The target is acylphosphatase from Halanaerobiales.

Target sequence: MESKVRKHLYISGHVQGVGFRWYTNQQANNLGITGWVKNLNDGRVEAVLVGDKLKVNKMIDLIKQGSPLSEVEDLEIIDEEFQDEFSKFKVKY

Starting nanobody, numbered sequentially along the chain: DVQLVESGGGLVQPGGSLRLSCAASGDVSRIKAMGWYRQAPGKQRELVATIITGGRKKYADSVKGRFTISRDNAKNTVYLQMNSLRPEDTAVYYCNAVILPPDDGLLFYWGQGTLVTVSS

Predicted starting complex, target first:
Amino acid sequence: MESKVRKHLYISGHVQGVGFRWYTNQQANNLGITGWVKNLNDGRVEAVLVGDKLKVNKMIDLIKQGSPLSEVEDLEIIDEEFQDEFSKFKVKY
Amino acid sequence: DVQLVESGGGLVQPGGSLRLSCAASGDVSRIKAMGWYRQAPGKQRELVATIITGGRKKYADSVKGRFTISRDNAKNTVYLQMNSLRPEDTAVYYCNAVILPPDDGLLFYWGQGTLVTVSS
Repeated sequence: MESKVRKHLYISGHVQGVGFRWYTNQQANNLGITGWVKNLNDGRVEAVLVGDKLKVNKMIDLIKQGSPLSEVEDLEIIDEEFQDEFSKFKVKY
Repeated sequence: DVQLVESGGGLVQPGGSLRLSCAASGDVSRIKAMGWYRQAPGKQRELVATIITGGRKKYADSVKGRFTISRDNAKNTVYLQMNSLRPEDTAVYYCNAVILPPDDGLLFYWGQGTLVTVSS
């Protein structure tokens, strides 16, 4: 049974300057997800989520909901091959 | 600092209604959003509804069409009208206020919680 996944996300909307990366980091830590999140120069947020399949799916739902001040308008999800390359979840600048 | 006082929880039969209230005091001019979260035993705290200072509302999918959030800006008070209540709505409901500091993430302030029990 495959229990670990790696998902690569591009998040569009009112997602910068609204505490979205902080929110994403808090939720990832609560779920035991590793990876990272960062702002892109085009106004999107990019994230990589690595962890248990069910926990990552829950994390994606929380990302769609967004932080209280954000508005997520689109979410692109790319499935990638699991590699155990992260020890924690980080906000990248 | 912000202080939040909830009221309005209680025991109600399925299909019934409750209205929760949350009054904010203290440093209220810095609040950017207020809302309601809930936590059932053994589960993580989850969003129910939020309203930002500009009036935009968000709802959890499980409560859309049944719950309505509103705000009285003059009283710094938010309300949650809960209609068509179901047993799965049973939880402690927490009021929340959000401040966005310049270089920090989000500052969340929480009330004490008010218990809502939906049981026949």

All structures and changes in binding described here were computed, and none was checked by experiment.

## Design 1

We began in the nanobody's CDR3 with L106→I and F108→T. L106 lay against the target's G19 and W22, and F108 against its W22 and P68.

The result was a predicted loss against the starting sequence, which remained the reference. No reliable binding pose emerged. Branching close to the backbone and losing an aromatic ring may each have spoiled the fit around the target's tryptophan.

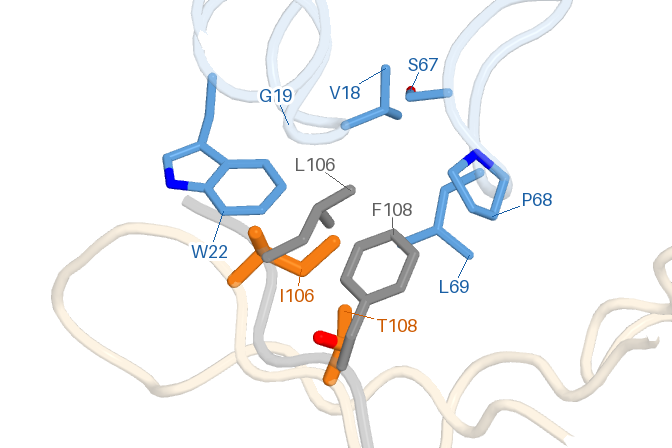
L106→I and F108→T laid onto the earlier pose near target G19, W22 and P68, with old side chains gray, new ones orange and target residues blue. Each close-up shows one of several predicted models, with close polar atoms joined by dashes; some don't hold up in repeat predictions, and the text doesn't count them.

## Design 2

Next came R56→K in CDR2 and L100→I in CDR3. R56 hydrogen-bonded to the target backbone at L69 and S70, and both leaned on and formed a salt bridge with target E71. L100 touched target V18 and L69.

This was a poorer predicted binder, and we kept the reference. Its placement was uncertain. Lysine offers fewer hydrogen bonds than arginine, and isoleucine differs in shape from leucine, so either might have contributed.

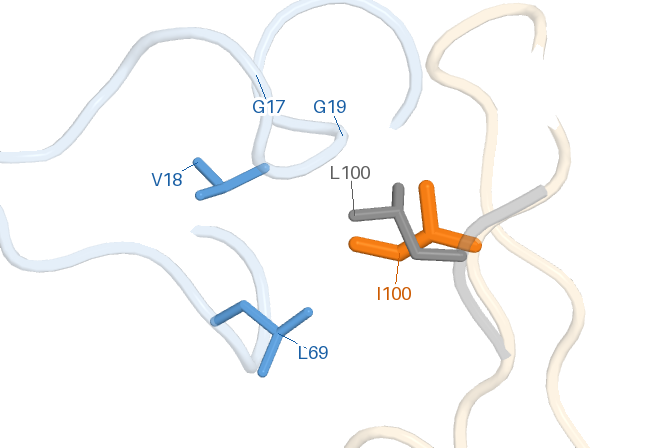
L100→I beside target V18 and L69.

## Design 3

Here R56→K was paired with K32→Q in CDR1. K32 rested on target L69, while R56 held the target's L69–E71 stretch.

Predicted binding was essentially unchanged, so the reference stood. Q32 still touched target L69. K56 kept only the salt bridge to target E71, and binder K58 lost contact with target P68. Positive charge may be enough at position 56, which casts suspicion on L100→I in design 2.

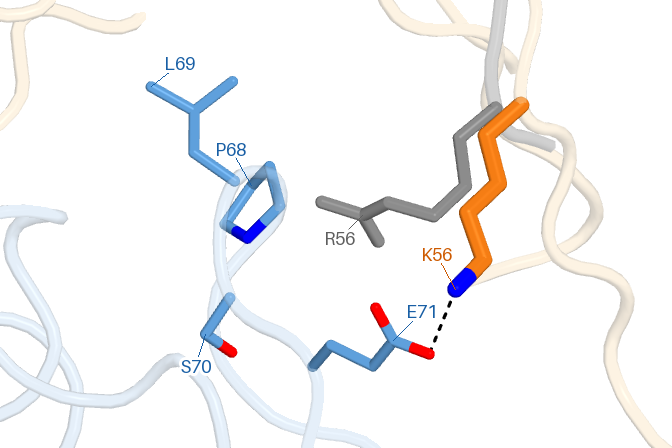
R56→K beside target L69, S70 and E71.

## Design 4

This design combined I52→T in CDR2 with P101→L and F108→M in CDR3. I52 touched target L69, P101 had no lasting contact, and F108 lay against target W22 and P68.

Together they gave a large predicted gain and became the new reference. T52 only grazed target P68 and L69, L101 made no lasting contact, and M108 kept both of phenylalanine's partners. Binder D104 gained contact with target G17, while R56 stopped packing against target E71. Removing proline may have let CDR3 settle differently, but no mutation can be credited alone.

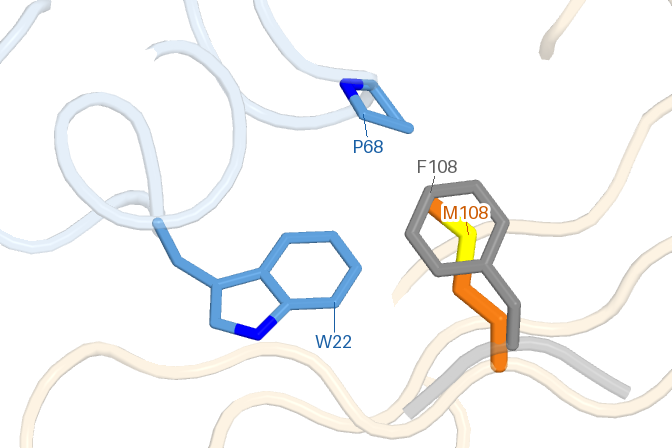
F108→M beside target W22 and P68.

## Design 5

We then tried K58→Y in CDR2 and L106→F. K58 hydrogen-bonded to the target backbone at Q65, S67 and S70 and touched its P68. L106 sat on target G19 and W22.

The pair was expected to hurt badly and was dropped. No dependable pose was found. Lysine's amino group can serve several backbone carbonyls at once, which tyrosine cannot match, and phenylalanine may also have crowded position 106.

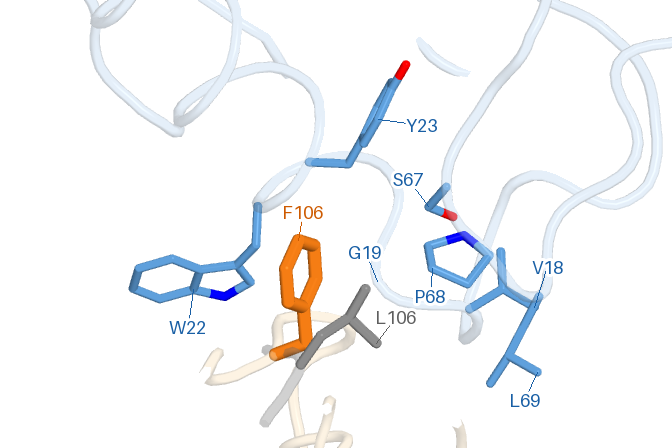
L106→F near target G19, W22 and P68.

## Design 6

The mutations were D104→R and L106→A. In the reference, D104 touched target G17, hydrogen-bonded to the backbone of target V18 and G19, and formed a salt bridge with target R21. L106 covered neighboring target G19 and W22.

A large predicted loss followed, with no clear pose, and neither mutation was kept. Backbone NH groups beside an arginine make a natural anion site, which would probably repel R104. Alanine would also remove most of leucine's hydrophobic surface.

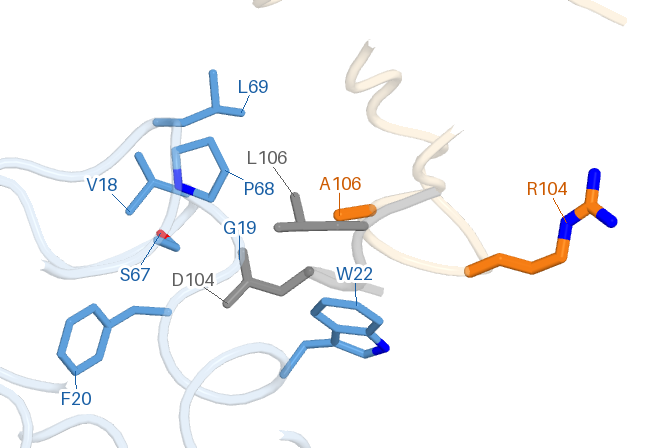
D104→R and L106→A laid onto the earlier pose near target V18, G19 and W22.

## Design 7

K58→F was combined with V98→M in CDR3. Both original residues touched target P68, and K58 also bonded to the surrounding target backbone.

We set this aside as a much poorer predicted binder. The complex could not be placed reliably. Phenylalanine cannot replace lysine's hydrogen bonds, and methionine may have been too long for valine's space.

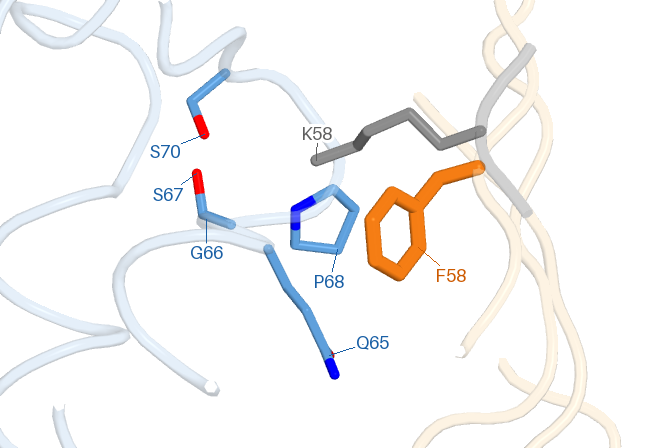
K58→F near target Q65, S67, P68 and S70.

## Design 8

L100→I returned, now with G105→N in CDR3. L100 touched target V18 and L69, whereas G105 only brushed target W22.

These mutations were expected to hurt, and the reference stayed. Yet I100 kept both partners, N105 rested on target W22, and binder A33 reached target L69. The contacts did not explain the loss, although L100→I had now appeared in two predicted losses.

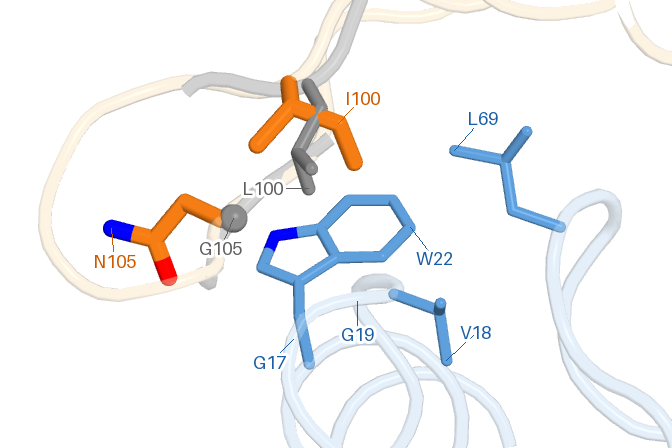
L100→I and G105→N near target V18, W22 and L69.

## Design 9

We next examined L100→V with D104→N. L100 spanned target V18 and L69, and D104 engaged the target's G17–G19 loop and R21.

The predicted loss was large, leaving the reference in place. There was no trustworthy pose. Asparagine has aspartate's size without its charge, so it would forfeit the salt bridge, while valine may have been too short to span both partners.

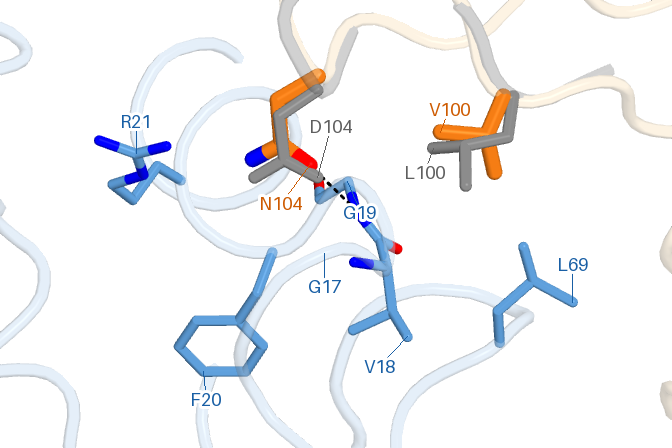
D104→N and L100→V near target V18, G19, R21 and L69.

## Design 10

This design carried K32→I, L100→F and L106→M. K32 and L100 shared target L69, L100 also met target V18, and L106 lay on target G19 and W22.

It was a far poorer predicted binder and went no further. No convincing pose formed. All the replacements were hydrophobic, suggesting that shape matters as well as hydrophobicity, though the blame could not be divided.

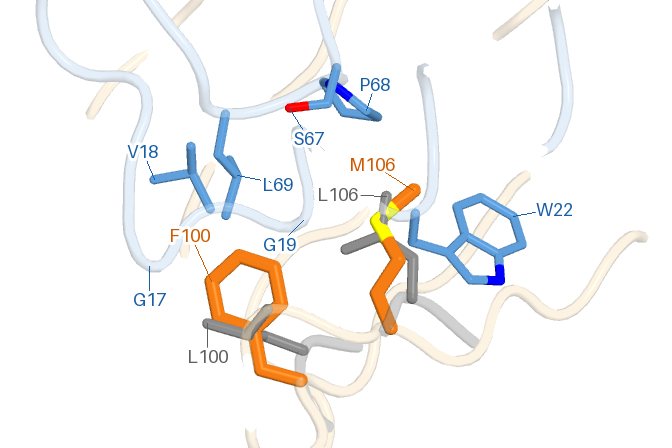
L106→M and L100→F near target V18, G19, W22 and L69.

## Design 11

Then came V98→L and D104→E, each adding one carbon. V98 touched target P68, and D104 bonded to the target's V18–G19 backbone and R21.

The combination was expected to hurt severely, so we retained the reference. The pose was unresolved. Glutamate preserves the charge but may overshoot the backbone hydrogen bonds, and leucine may crowd target P68.

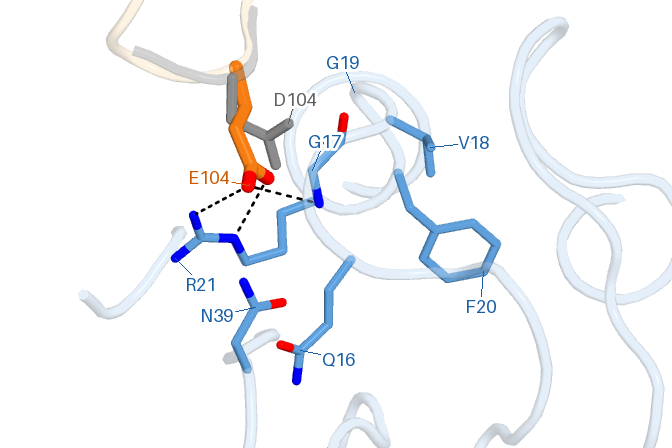
D104→E near target G17, V18, G19 and R21.

## Design 12

We tested R30→S in CDR1 alongside G105→R. R30 had no persistent target contact, and G105 just grazed target W22.

This brought a predicted gain, and both mutations entered the reference. S30 made no persistent contact either, but R105 lay against target W22. V98 additionally reached target L69, and L106 reached target P68. Arginine's long, flat-ended side chain plausibly suits a tryptophan ring. Still, N105 had touched that ring in a predicted loss, and R30→S may have contributed here.

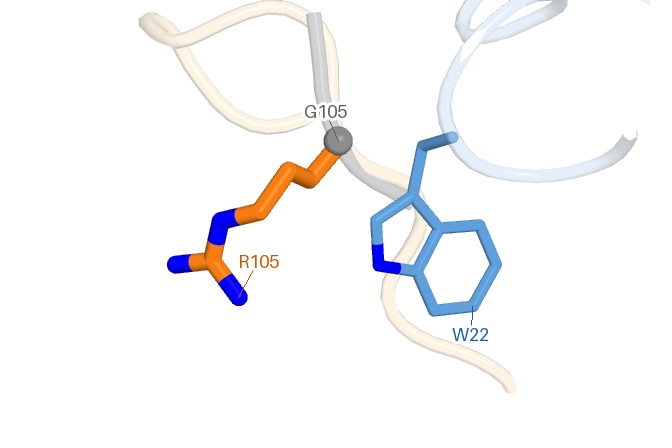
G105→R beside target W22.

## Design 13

The next mutations were D104→I and L106→Q. D104 held the target's G17–G19 loop and R21, while L106 now touched target G19, W22 and P68.

We saw a large predicted loss and kept neither. No pose could be trusted. The likely problem was mismatched polarity, with a hydrocarbon at the anion site and an amide on a hydrophobic patch.

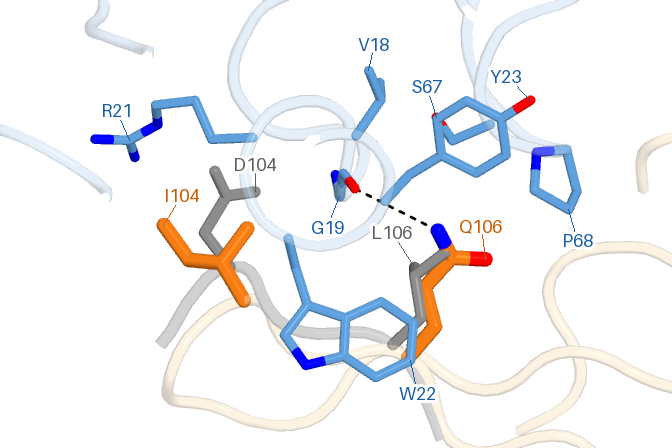
L106→Q and D104→I near target G19, R21, W22 and P68.

## Design 14

Here K32→R accompanied R56→K. K32 touched target L69, and R56 engaged target E71 and the L69–S70 backbone.

The pair was expected to make little difference, and the reference was unchanged. R32 kept target L69. K56 lost the backbone bonds but retained packing and the salt bridge with target E71, while M108 lost target P68. As in design 3, those backbone bonds appeared dispensable.

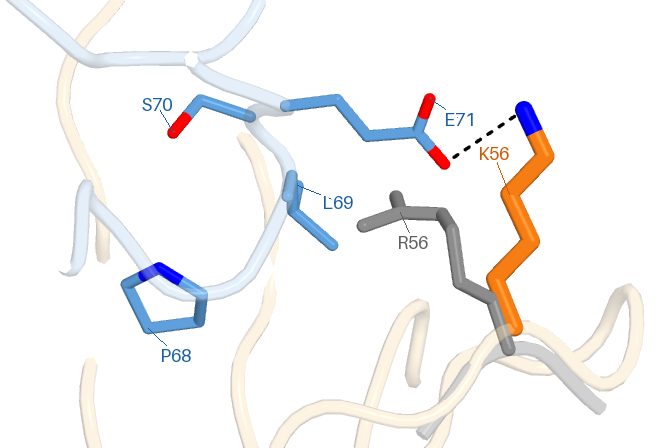
R56→K near target L69, S70 and E71.

## Design 15

K32→Y, R105→Y and L106→G were made together. K32 rested on target L69, R105 on target W22, and L106 on target G19, W22 and P68.

The outcome was a much poorer predicted binder, which we discarded. It lacked a reliable pose. Deleting leucine's side chain probably left a gap and loosened CDR3, though either tyrosine could also have interfered.

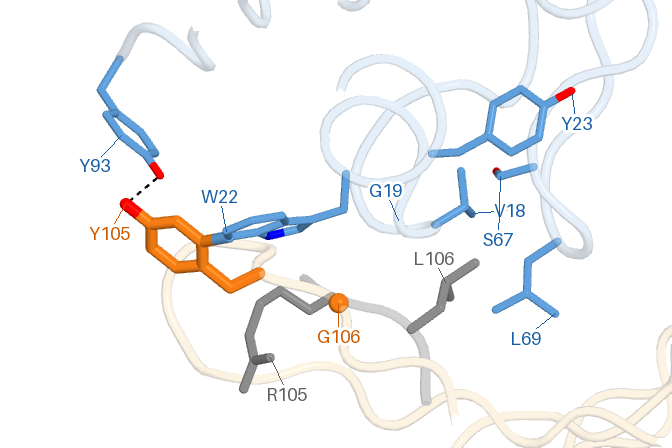
L106→G and R105→Y near target G19, W22 and L69.

## Design 16

This design restored two starting residues, through S30→R and L101→P, and added K57→I in CDR2. None of the replaced residues had a lasting target contact.

The predicted loss was large, and the reference held. The new residues made no lasting contacts either. M108 lost target P68, but that had happened without penalty in design 14, so contacts offered little explanation. An indirect effect on loop shape, perhaps from proline, would fit design 4.

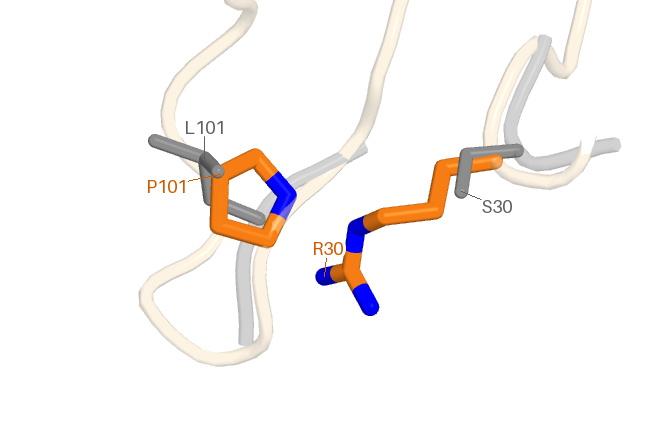
S30→R and L101→P, with no target residue close enough to be drawn.

## Design 17

We tried K32→W with L100→T. Both original residues touched target L69, and L100 also reached target V18.

These were expected to hurt greatly and were not carried forward. No credible pose appeared. Short, polar threonine probably suits those hydrophobic partners poorly, and tryptophan may have been too bulky.

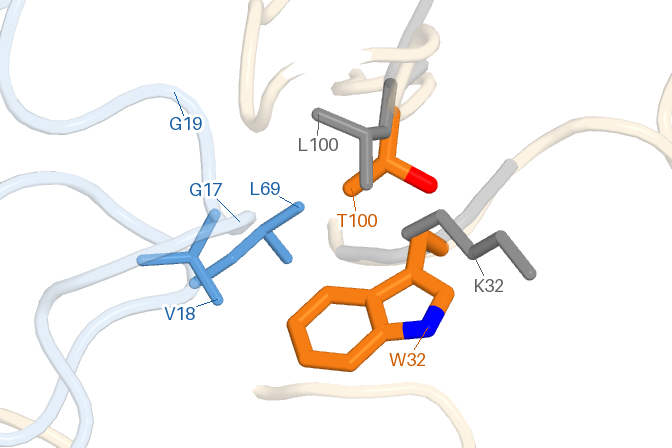
K32→W and L100→T laid onto the earlier pose near target V18 and L69.

## Design 18

This design combined D104→I, R105→S and L106→F. D104 bound the target's G17–G19 loop and R21, R105 touched target W22, and L106 met target G19, W22 and P68.

It gave a large predicted loss, so the reference remained. Placement was again uncertain. The mutations removed the carboxylate, shortened the side chain facing the tryptophan and enlarged its neighbor, and any of these might have mattered.

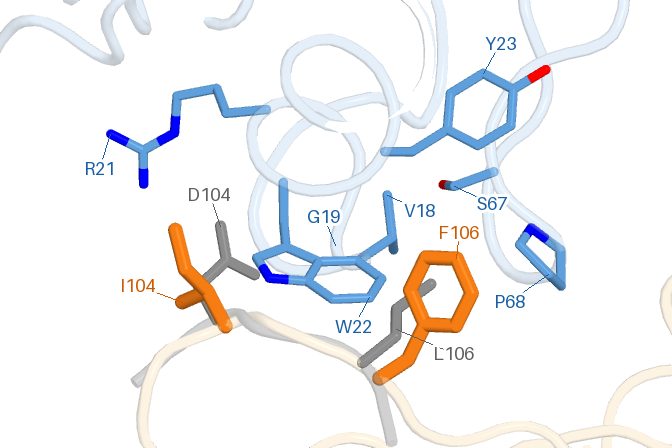
L106→F and D104→I near target G19, R21, W22 and P68.

## What the predictions favor

The best was design 12, carrying R30→S, I52→T, P101→L, G105→R and F108→M. It was a far better predicted binder than the start, with moderate confidence in its interface.

Final sequence: DVQLVESGGGLVQPGGSLRLSCAASGDVSSIKAMGWYRQAPGKQRELVATITTGGRKKYADSVKGRFTISRDNAKNTVYLQMNSLRPEDTAVYYCNAVILLPDDRLLMYWGQGTLVTVSS

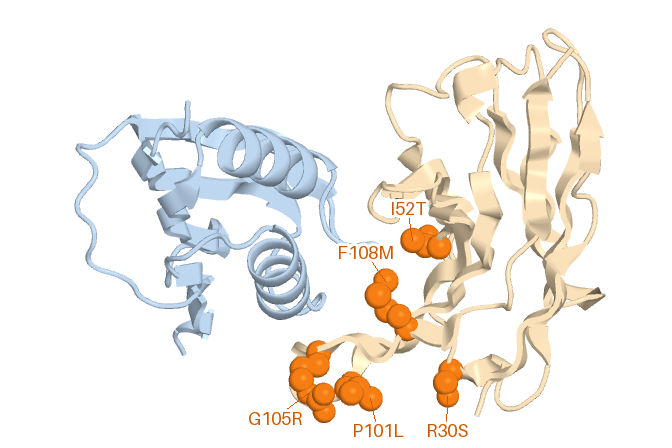
The final complex, with the target pale blue, the binder pale orange and side chains that differ from the start shown as orange spheres.

The predictions favor two polar anchors on the binder. D104 offers a short, negative side chain to the target's V18–G19 backbone and R21, and K58 donates hydrogen bonds to the target backbone at Q65, S67 and S70. Alongside them, V98, L100 and L106 fit against the target surface formed by V18, G19, W22, P68 and L69. Every design altering one of these five binder residues was a predicted loss, although mutations always came in combination.

Around that core, the favored binder places R105 on target W22, M108 on target P68 and framework L47 on target Q65. Position 32 accepted lysine, glutamine or arginine against target L69, and position 56 accepted either arginine or lysine opposite target E71. S30 and L101 seem worth keeping despite having no lasting contacts.

The predictions argue against removing or lengthening the acid at 104, putting an aromatic ring at 58, enlarging V98, or reshaping the leucines at 100 and 106. More tentatively, they also discourage proline at 101.